The target is a cupredoxin domain-containing protein from Chitinibacter.

Target sequence: MLRAILLTLTTLIATTVVHAETTALTLTARANGFEPATLNAPAGKAIDLTVVNDSKAAVEFESKPLRQEKVIAPSKSIVIHLKPLAAGEYKFVNEYLEDKVRGVLVVK

Starting minibinder: QSESPEEELDRVREQARALFRRLRGAGIPVASFATGIGIPPASRARLLALERRRRELRAEIRALQ

This is the structural model for those sequences.
């Protein structure tokens, strides 16, 4: 008398679909300007903006339209996580040098 | 007659920027701006007040959304 109990192990493969629908951008702040001065991103996608302070002074990354105000220590970097943006131009500055160090994020 | 939070934020930003320009014109290095070290006490107090007000206004504006 042989009862074959077939234990069907249903492996629920949780497919973690990591869609890279986030745009990664890098911005370098220097004493004389941002590099690049114009960033481009697609509309409707989240943005991971890395801001690298390549200077001997603190930088205050400041943007009213991005709703961001971040102080970055000399030689440090931060990542700013931005929610999806509508098409438009989003100006930013180094607040300490706003007359000299400016840039724009262009979203299309 | 009353100023909106967004209008006040614009004005406070311009005041902070004008003060940073004056401090740079007075020979104070940009490296002093985040720490306050080497800034005359009255100017440092003004920078801190403007920074606090900007943070408050940004929080108020976020709460309206």
């Amino acid at each position: 008398m042989l009862r074959a109990i077939l234990l069907t192990l249903t492996t629920l493969i949780a497919t973690t679909v990591v869609h890279a629908e986030t745009t990664a951008l890098t911005l370098t702040a220097r004493a004389n300007g941002f590099e690049p001065a114009t960033l481009n991103a697609p509309a409707g996608k989240a943005i991971d903006l890395t801001v690298v302070n390549d200077s001997k002074a603190a930088v205050e990354f400041e943007s009213k339209p991005l709703r961001q105000e971040k102080v970055i220590a000399p030689s440090k970097s931060i990542v700013i996580h931005l929610k999806p943006l509508a098409a438009g131009e989003y100006k930013f500055v180094n607040e300490y040098l706003e007359d000299k160090v400016r840039g724009v994020l262009v979203v299309k | 007659q009353s100023e909106s939070p967004e209008e006040e934020l614009d004005r406070v930003r311009e005041q902070a920027r004008a003060l940073f320009r004056r401090l740079r014109g007075a020979g104070i290095p940009v490296a002093s701006f985040a720490t306050g070290i080497g800034i005359p006490p009255a100017s440092r107090a003004r920078l801190l007040a403007l920074e606090r007000r900007r943070r408050e206004l940004r929080a108020e504006i976020r709460a309206l959304q």

Every structure and binding effect described here is predicted by computation, not measured.

## Candidate 1

The binder receives Arg17→Tyr, Ile28→Met and Arg54→Lys. Arg17, in helix 1, forms salt bridges with target Glu62 and Glu95 and rests against Glu98. Arg54, in helix 3, pairs with target Glu60, Glu69 and Glu95, while loop residue Ile28 has no steady contact.

The variant is predicted to be a far worse binder than the starting design, which remains the running best. It cannot be placed reliably on the target, so the cause is unclear.

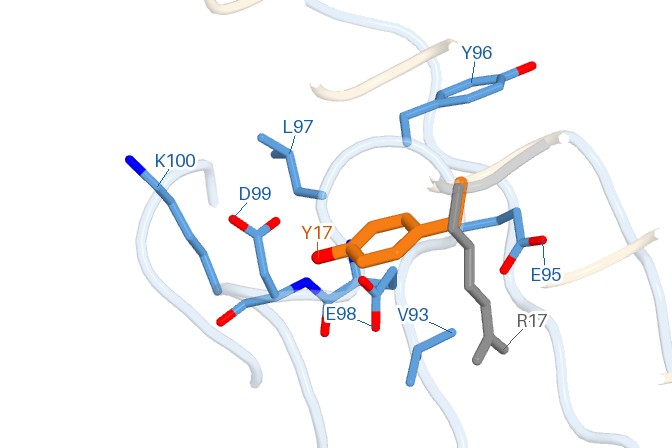
Arg17→Tyr, overlaid on the earlier pose near target Glu95 and Glu98, with the old side chain gray, the new one orange and target residues blue. The close-ups each come from a single predicted structure, whose polar contacts are dashed; the text follows the consensus of the predictions, so the two can differ.

## Candidate 2

The substitutions are Arg21→Ser and Glu51→Ala. Arg21, in helix 1, pairs with target Glu98 and lies against Asp99. Glu51, in helix 3, has no lasting contact.

The pair seems to diminish predicted affinity sharply, and no dependable pose emerges. Serine is short and uncharged, so losing the bridge to this acidic loop is a plausible cause, though not an isolated one.

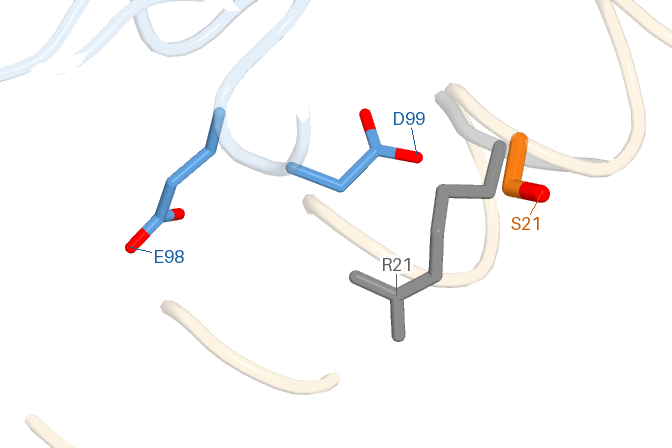
Arg21→Ser beside target Glu98 and Asp99.

## Candidate 3

This candidate combines Phe20→Tyr and Arg54→Lys. Phe20, in helix 1, sits against target Glu95 and Tyr96, and Arg54 bridges to target Glu60, Glu69 and Glu95.

Introduce both and what you get is an improvement in predicted binding, so they carry forward in the new running best. Tyr20 keeps the ring's contacts, and Lys54 keeps the bridges while also nestling against target Glu69. Binder Ala31 leaves target Ala57, and binder Glu51 now lies near the like-charged target Glu60. Lysine may fit the acidic cluster more snugly, but either substitution could be responsible.

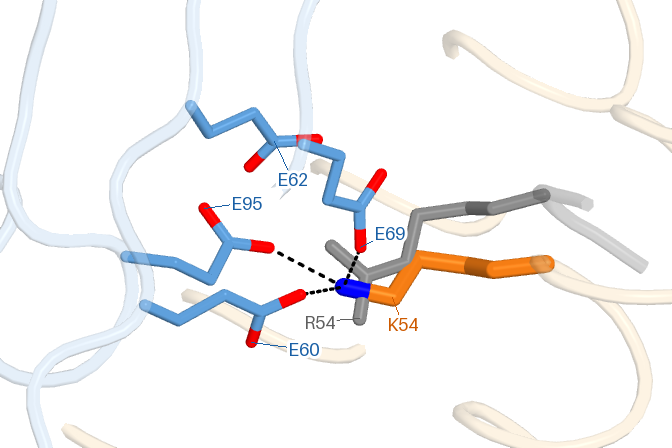
Arg54→Lys among target Glu60, Glu62, Glu69 and Glu95.

## Candidate 4

Helix 1 takes Ala16→Leu and Arg17→Tyr. Ala16 only grazes target Glu95, whereas Arg17 bridges to target Glu62 and Glu95.

The variant is modelled as a worse binder than the running best. Leu16 stays peripheral, and Tyr17 hydrogen-bonds to target Glu95 and lies against Glu98. Binder Arg13 gains a bridge to target Glu95, and binder Ala31 and Ala34 settle against target Ala57 and Tyr96. In this background, these gains apparently do not repay the loss of Arg17's charge.

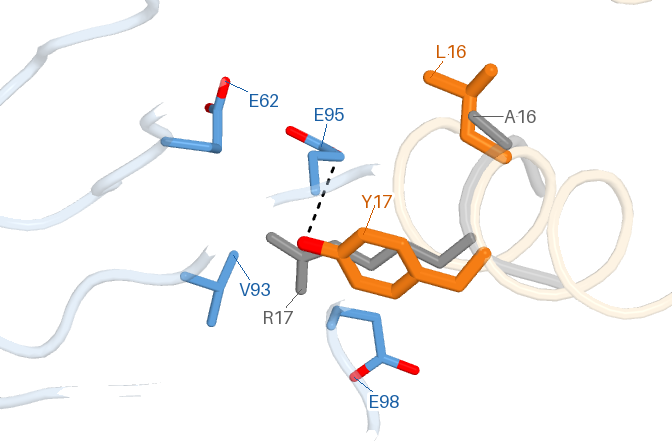
Arg17→Tyr and Ala16→Leu near target Glu62, Glu95 and Glu98.

## Candidate 5

Here the substitutions are Ser2→Ile, Arg17→Tyr and Arg58→Lys. Ser2, in a loop, has no steady contact. Arg17 pairs with target Glu62 and Glu95, and Arg58, in helix 3, with target Glu69.

The set seems to diminish predicted affinity greatly, leaving no trustworthy pose. Removing a positive charge opposite so many glutamates may again be costly in this background.

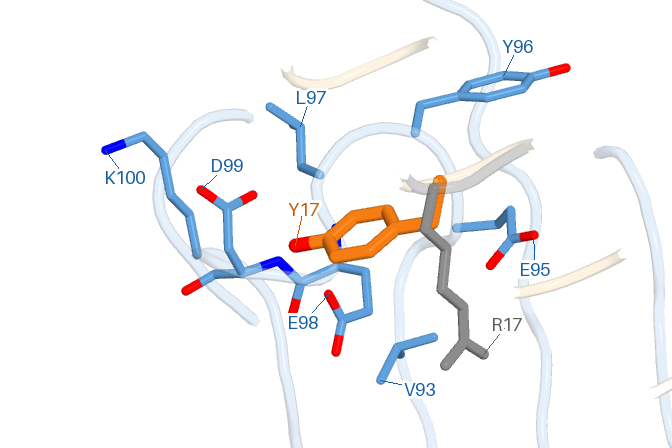
Arg17→Tyr, overlaid on the earlier pose beside target Glu95 and Glu98.

## Candidate 6

The binder takes Val30→Trp, Glu51→His and Gln65→Asp. Val30, in helix 2, fits against target Ala57, Tyr96 and Leu97. Glu51 lies near target Glu60, Glu69 and Glu95, and the terminal Gln65 brushes target Arg67.

Introduce these and the result is a steep decline in predicted binding, with the placement uncertain. Tryptophan may be too large for valine's hydrophobic niche, although the other substitutions could contribute.

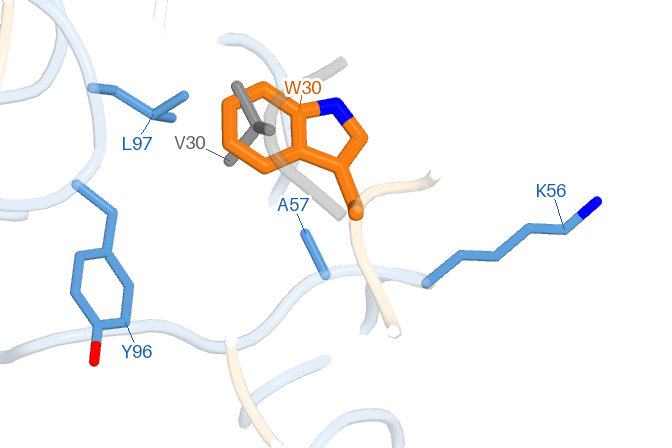
Val30→Trp near target Lys56, Ala57, Tyr96 and Leu97.

## Candidate 7

This candidate has Asp10→Ser and Gln65→Trp. Asp10, in helix 1, forms a salt bridge with target Lys64, and Gln65 has only fleeting contact with target Arg67.

The variant is computed to be a much worse binder than the running best. Ser10 manages a hydrogen bond to target Lys64, and Trp65 remains at the fringe. Giving up a charge pair is the likeliest cost, though tryptophan's share is unknown.

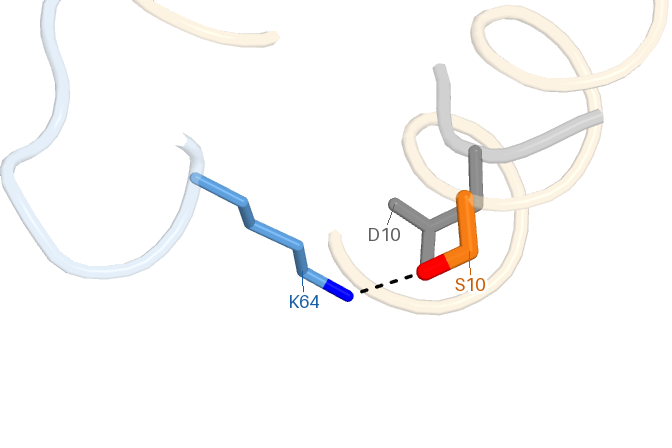
Asp10→Ser beside target Lys64.

## Candidate 8

Helix 2 receives Val30→Thr and Ala34→Ser. Val30 contacts target Ala57, Tyr96 and Leu97, while Ala34 skims target Ala58 and Tyr96.

The pair seems to diminish predicted affinity. Thr30 holds only target Leu97, and Ser34 stays marginal. Binder Arg13 and Arg17 gain bridges to target Glu95 and Glu98, respectively, but binder Lys54 loses target Glu95 and binder Arg21 leaves target Asp99. Threonine resembles valine in shape, so its polar hydroxyl probably suits this hydrophobic patch poorly.

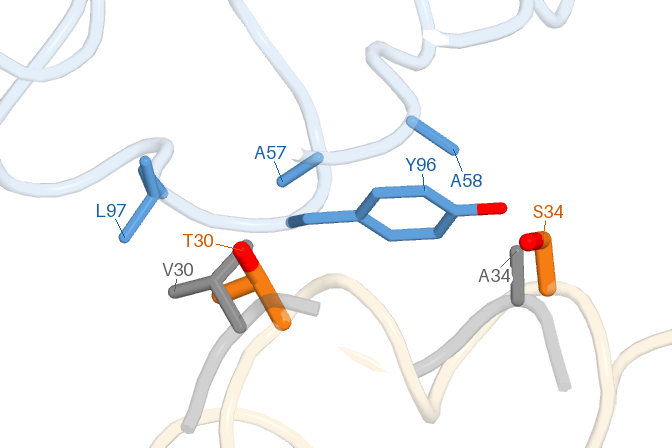
Val30→Thr and Ala34→Ser near target Ala57, Ala58, Tyr96 and Leu97.

## Candidate 9

The substitutions are Arg24→Ile, Ala34→Gln and Ile61→Trp. Arg24, in helix 1, hydrogen-bonds to the backbone of target Tyr96, lies along Leu97 and pairs with Asp99, despite nearby Lys100. Ala34 skims target Ala58 and Tyr96, and Ile61, in helix 3, grazes target Arg67.

Introduce all three and predicted binding falls steeply, with no reliable pose. Isoleucine can make neither of Arg24's polar interactions, which may explain the drop, though the two bulkier replacements could also interfere.

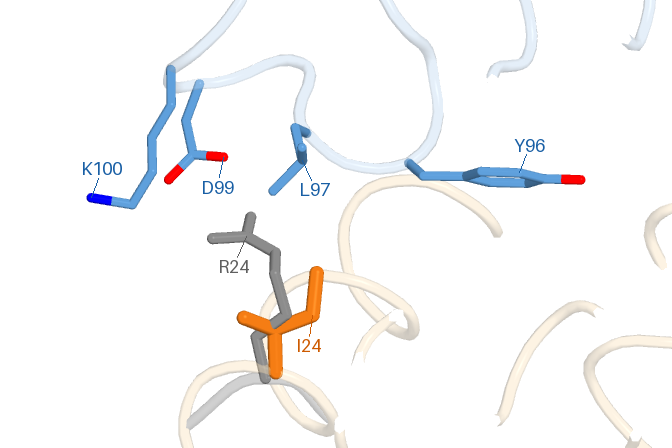
Arg24→Ile, overlaid on the earlier pose beside target Tyr96, Leu97, Asp99 and Lys100.

## Candidate 10

This candidate combines Arg17→Lys, Tyr20→Arg and Arg58→Ala. Arg17 bridges to target Glu62 and Glu95, Tyr20 rests against target Glu95 and Tyr96, and Arg58 pairs with target Glu69.

The variant is expected to be a far worse binder than the running best, and its position is unresolved. Net charge is unchanged, which suggests that the aromatic ring at 20 or the placement of individual charges matters.

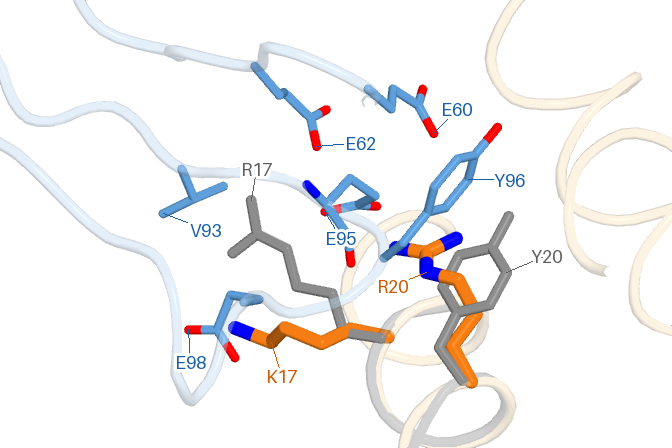
Tyr20→Arg and Arg17→Lys, overlaid on the earlier pose near target Glu62, Glu95 and Tyr96.

## Candidate 11

The binder takes Ser2→Ile and Arg58→Lys. Ser2 makes no steady contact, while Arg58 both lies against target Glu69 and forms a salt bridge with it.

The pair seems to leave predicted affinity about intact, and the running best stands. Ile2 stays uninvolved, and Lys58 keeps the bridge with less close contact, so either positive residue appears to serve. Candidate 5 differs only by Arg17→Tyr, which ties its decline to that substitution in that setting.

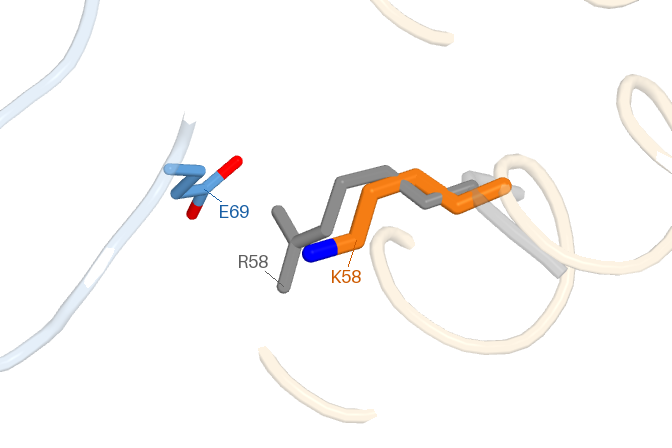
Arg58→Lys beside target Glu69.

## Candidate 12

Here the substitutions are Arg24→Tyr, Val30→Ile and Phe33→Ile. Arg24 engages target Tyr96, Leu97 and Asp99. In helix 2, Val30 meets target Ala57, Tyr96 and Leu97, and Phe33 leans on target Tyr96.

Introduce these and what you get is a large decline in predicted binding, without a credible pose. All three positions surround target Tyr96, so the fit around that ring may be disrupted.

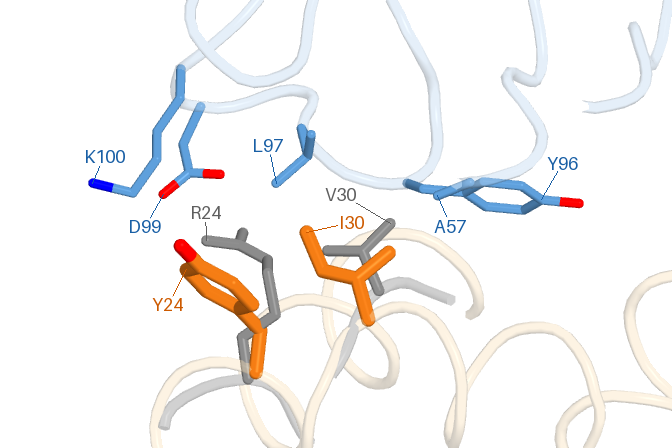
Arg24→Tyr and Val30→Ile, overlaid on the earlier pose near target Ala57, Tyr96, Leu97 and Asp99.

## Candidate 13

This candidate pairs Arg24→Gln with Ala34→Ser. Arg24 holds the backbone of target Tyr96 and the carboxylate of Asp99, while Ala34 hardly reaches target Ala58 and Tyr96.

The variant is predicted to be a much worse binder than the running best and cannot be positioned with confidence. Candidate 8 keeps its pose with Ser34, so suspicion falls on Gln24, which can hydrogen-bond but lacks arginine's reach and charge.

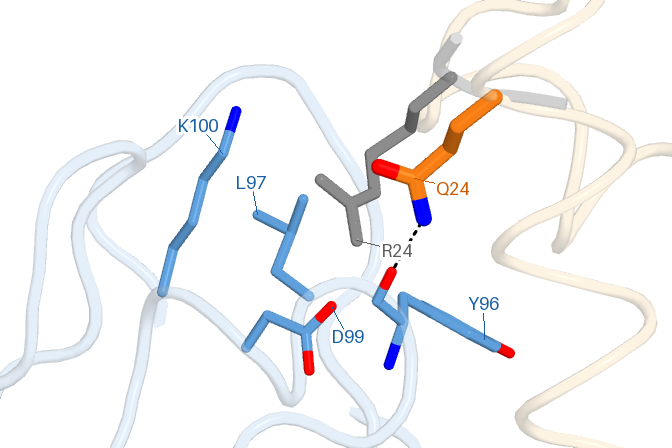
Arg24→Gln beside target Tyr96, Leu97, Asp99 and Lys100.

## Candidate 14

The substitutions are Ala16→Leu, Arg17→Tyr and Glu51→Arg. Ala16 grazes target Glu95, Arg17 bridges to target Glu62 and Glu95, and Glu51 sits near target Glu60, Glu69 and Glu95.

Together they seem to enhance predicted affinity greatly, and all three carry forward in the new running best. Tyr17 hydrogen-bonds to target Glu62 and lies against Glu95 and Glu98, while binder Tyr20 gains a hydrogen bond to target Glu95. Leu16 stays peripheral, and Arg51 merely brushes target Tyr96.

Only Glu51→Arg separates this design from candidate 4, so it accounts for the reversal. Arg51 forms no salt bridge, so the benefit probably comes from relieving repulsion and restoring the positive charge given up at 17.

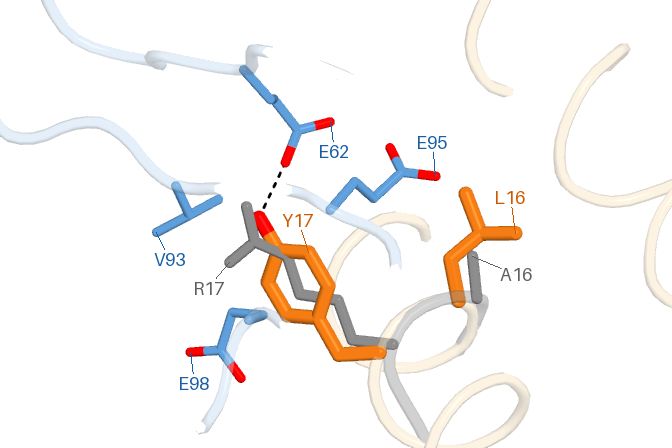
Arg17→Tyr and Ala16→Leu beside target Glu62, Val93, Glu95 and Glu98.

## Candidate 15

The binder receives Tyr20→Phe, Arg24→Met and Phe33→Tyr. Tyr20 hydrogen-bonds to target Glu95 and rests against Tyr96. Arg24 engages target Tyr96, Leu97 and Asp99, and Phe33 contacts target Tyr96.

Introduce the three and predicted binding drops heavily, with no dependable pose. The starting design is placed on the target with Phe20, so uncharged Met24 is the stronger suspect, though Tyr33 is not cleared.

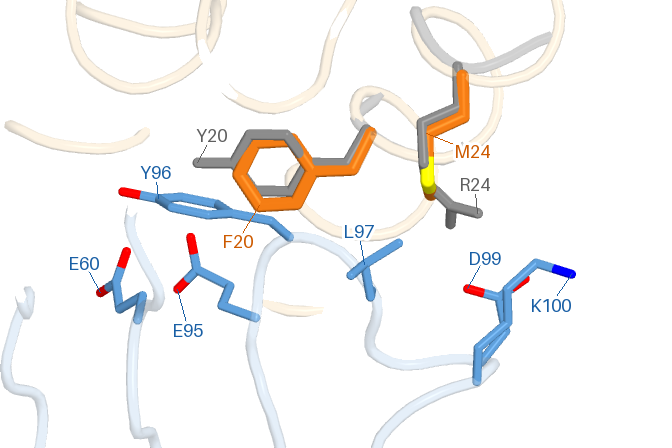
Arg24→Met and Tyr20→Phe, overlaid on the earlier pose near target Glu95, Tyr96 and Asp99.

## Candidate 16

This candidate has Arg13→Glu, Tyr17→Arg and Arg58→Lys. Arg13, in helix 1, pairs with target Glu62, to which Tyr17 hydrogen-bonds. Arg58 pairs with target Glu69.

The variant is modelled as a far worse binder than the running best. Glu13 gains a bridge to target Lys64 but faces the like charge of Glu62. Arg17 rests against target Glu95 and Glu98 without bridging, and Lys58 keeps its bridge. Binder Tyr20 loses its hydrogen bond, and binder Lys54 sits less closely against target Glu69. Since earlier designs accommodate Arg17 and Lys58, the charge reversal at 13 is the likeliest cause.

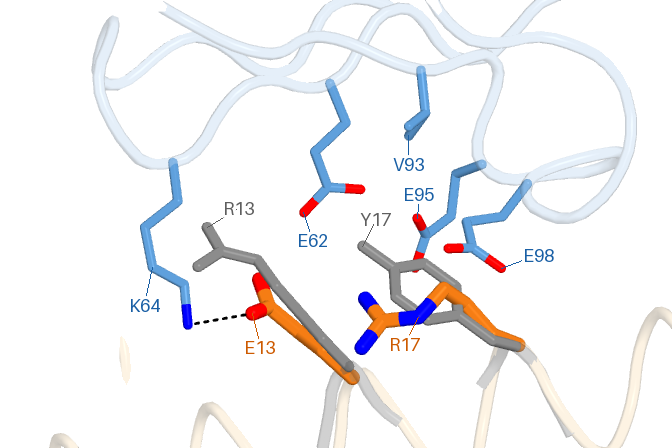
Tyr17→Arg and Arg13→Glu near target Glu62, Lys64, Glu95 and Glu98.

## Candidate 17

The substitutions are Leu16→Arg and Arg51→Thr. Leu16 lightly touches target Glu95, and Arg51 skims target Tyr96.

The pair seems to diminish predicted affinity. Arg16 bridges to target Glu60 and Glu95, and Thr51 has no steady contact. Binder Tyr20 loses its hydrogen bond to target Glu95, and binder Arg58 loosens against target Glu69. Arg16 may compete with Tyr20 for the same carboxylate, or the charge may be more useful at 51.

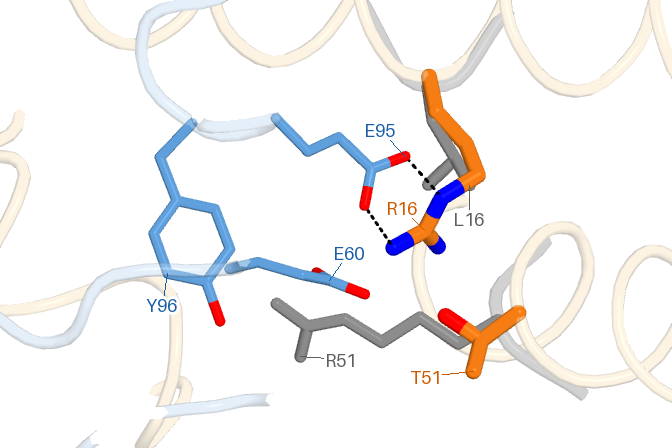
Leu16→Arg and Arg51→Thr near target Glu60, Glu95 and Tyr96.

## Candidate 18

Helix 1 takes Tyr17→Thr and Tyr20→Leu. Tyr17 hydrogen-bonds to target Glu62 and covers Glu95 and Glu98, while Tyr20 hydrogen-bonds to target Glu95 and rests against Tyr96.

Introduce both and what you get is a large decline in predicted binding, with the pose uncertain. The smaller side chains probably cannot replace the rings' broad surfaces or reach the same carboxylates.

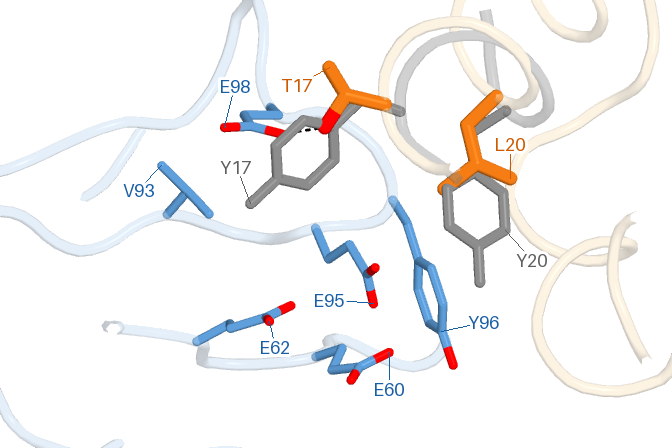
Tyr17→Thr and Tyr20→Leu, overlaid on the earlier pose near target Glu62, Glu95, Tyr96 and Glu98.

## Final design

Candidate 14 is the best overall, carrying Ala16→Leu, Arg17→Tyr, Phe20→Tyr, Glu51→Arg and Arg54→Lys. It has a confidently modelled interface and is predicted to bind far better than the starting design.

Final sequence: QSESPEEELDRVREQLYALYRRLRGAGIPVASFATGIGIPPASRARLLALRRRKRELRAEIRALQ

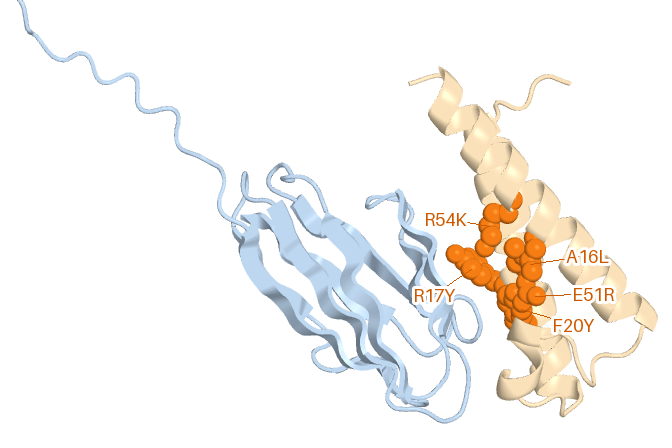
The final complex, with the target pale blue, the binder pale orange and side chains that differ from the start shown as orange spheres.

## What the target wants

The predictions favor positive side chains opposite the target's acidic surface. Binder Arg13 meets target Glu62, Arg21 meets target Glu98, and Lys54 sits among target Glu60, Glu62, Glu69 and Glu95. Either arginine or lysine at 58 serves target Glu69. Binder Arg24 ties together the target's Tyr96 backbone and Asp99, and every candidate replacing it fares far worse, though always alongside other substitutions. At the edges, binder Asp10 complements target Lys64, and binder Gln65 hydrogen-bonds to target Arg67.

Between the charges, the predictions favor tyrosines at binder positions 17 and 20, offering broad contact and hydrogen bonds to target Glu62 and Glu95. Tyr17 appears in an improved design only together with Arg51. Binder Val30 and Phe33 supply the hydrophobic fit around target Tyr96, with Val30 also reaching target Ala57 and Leu97.

The predictions argue against acidic residues at binder positions 13 and 51, neutral ones at 10, 21 and 24, a polar or bulky residue at 30, and losing the ring at 20. Most of these inferences rest on combined substitutions, and the best isolated is the preference for arginine over glutamate at 51.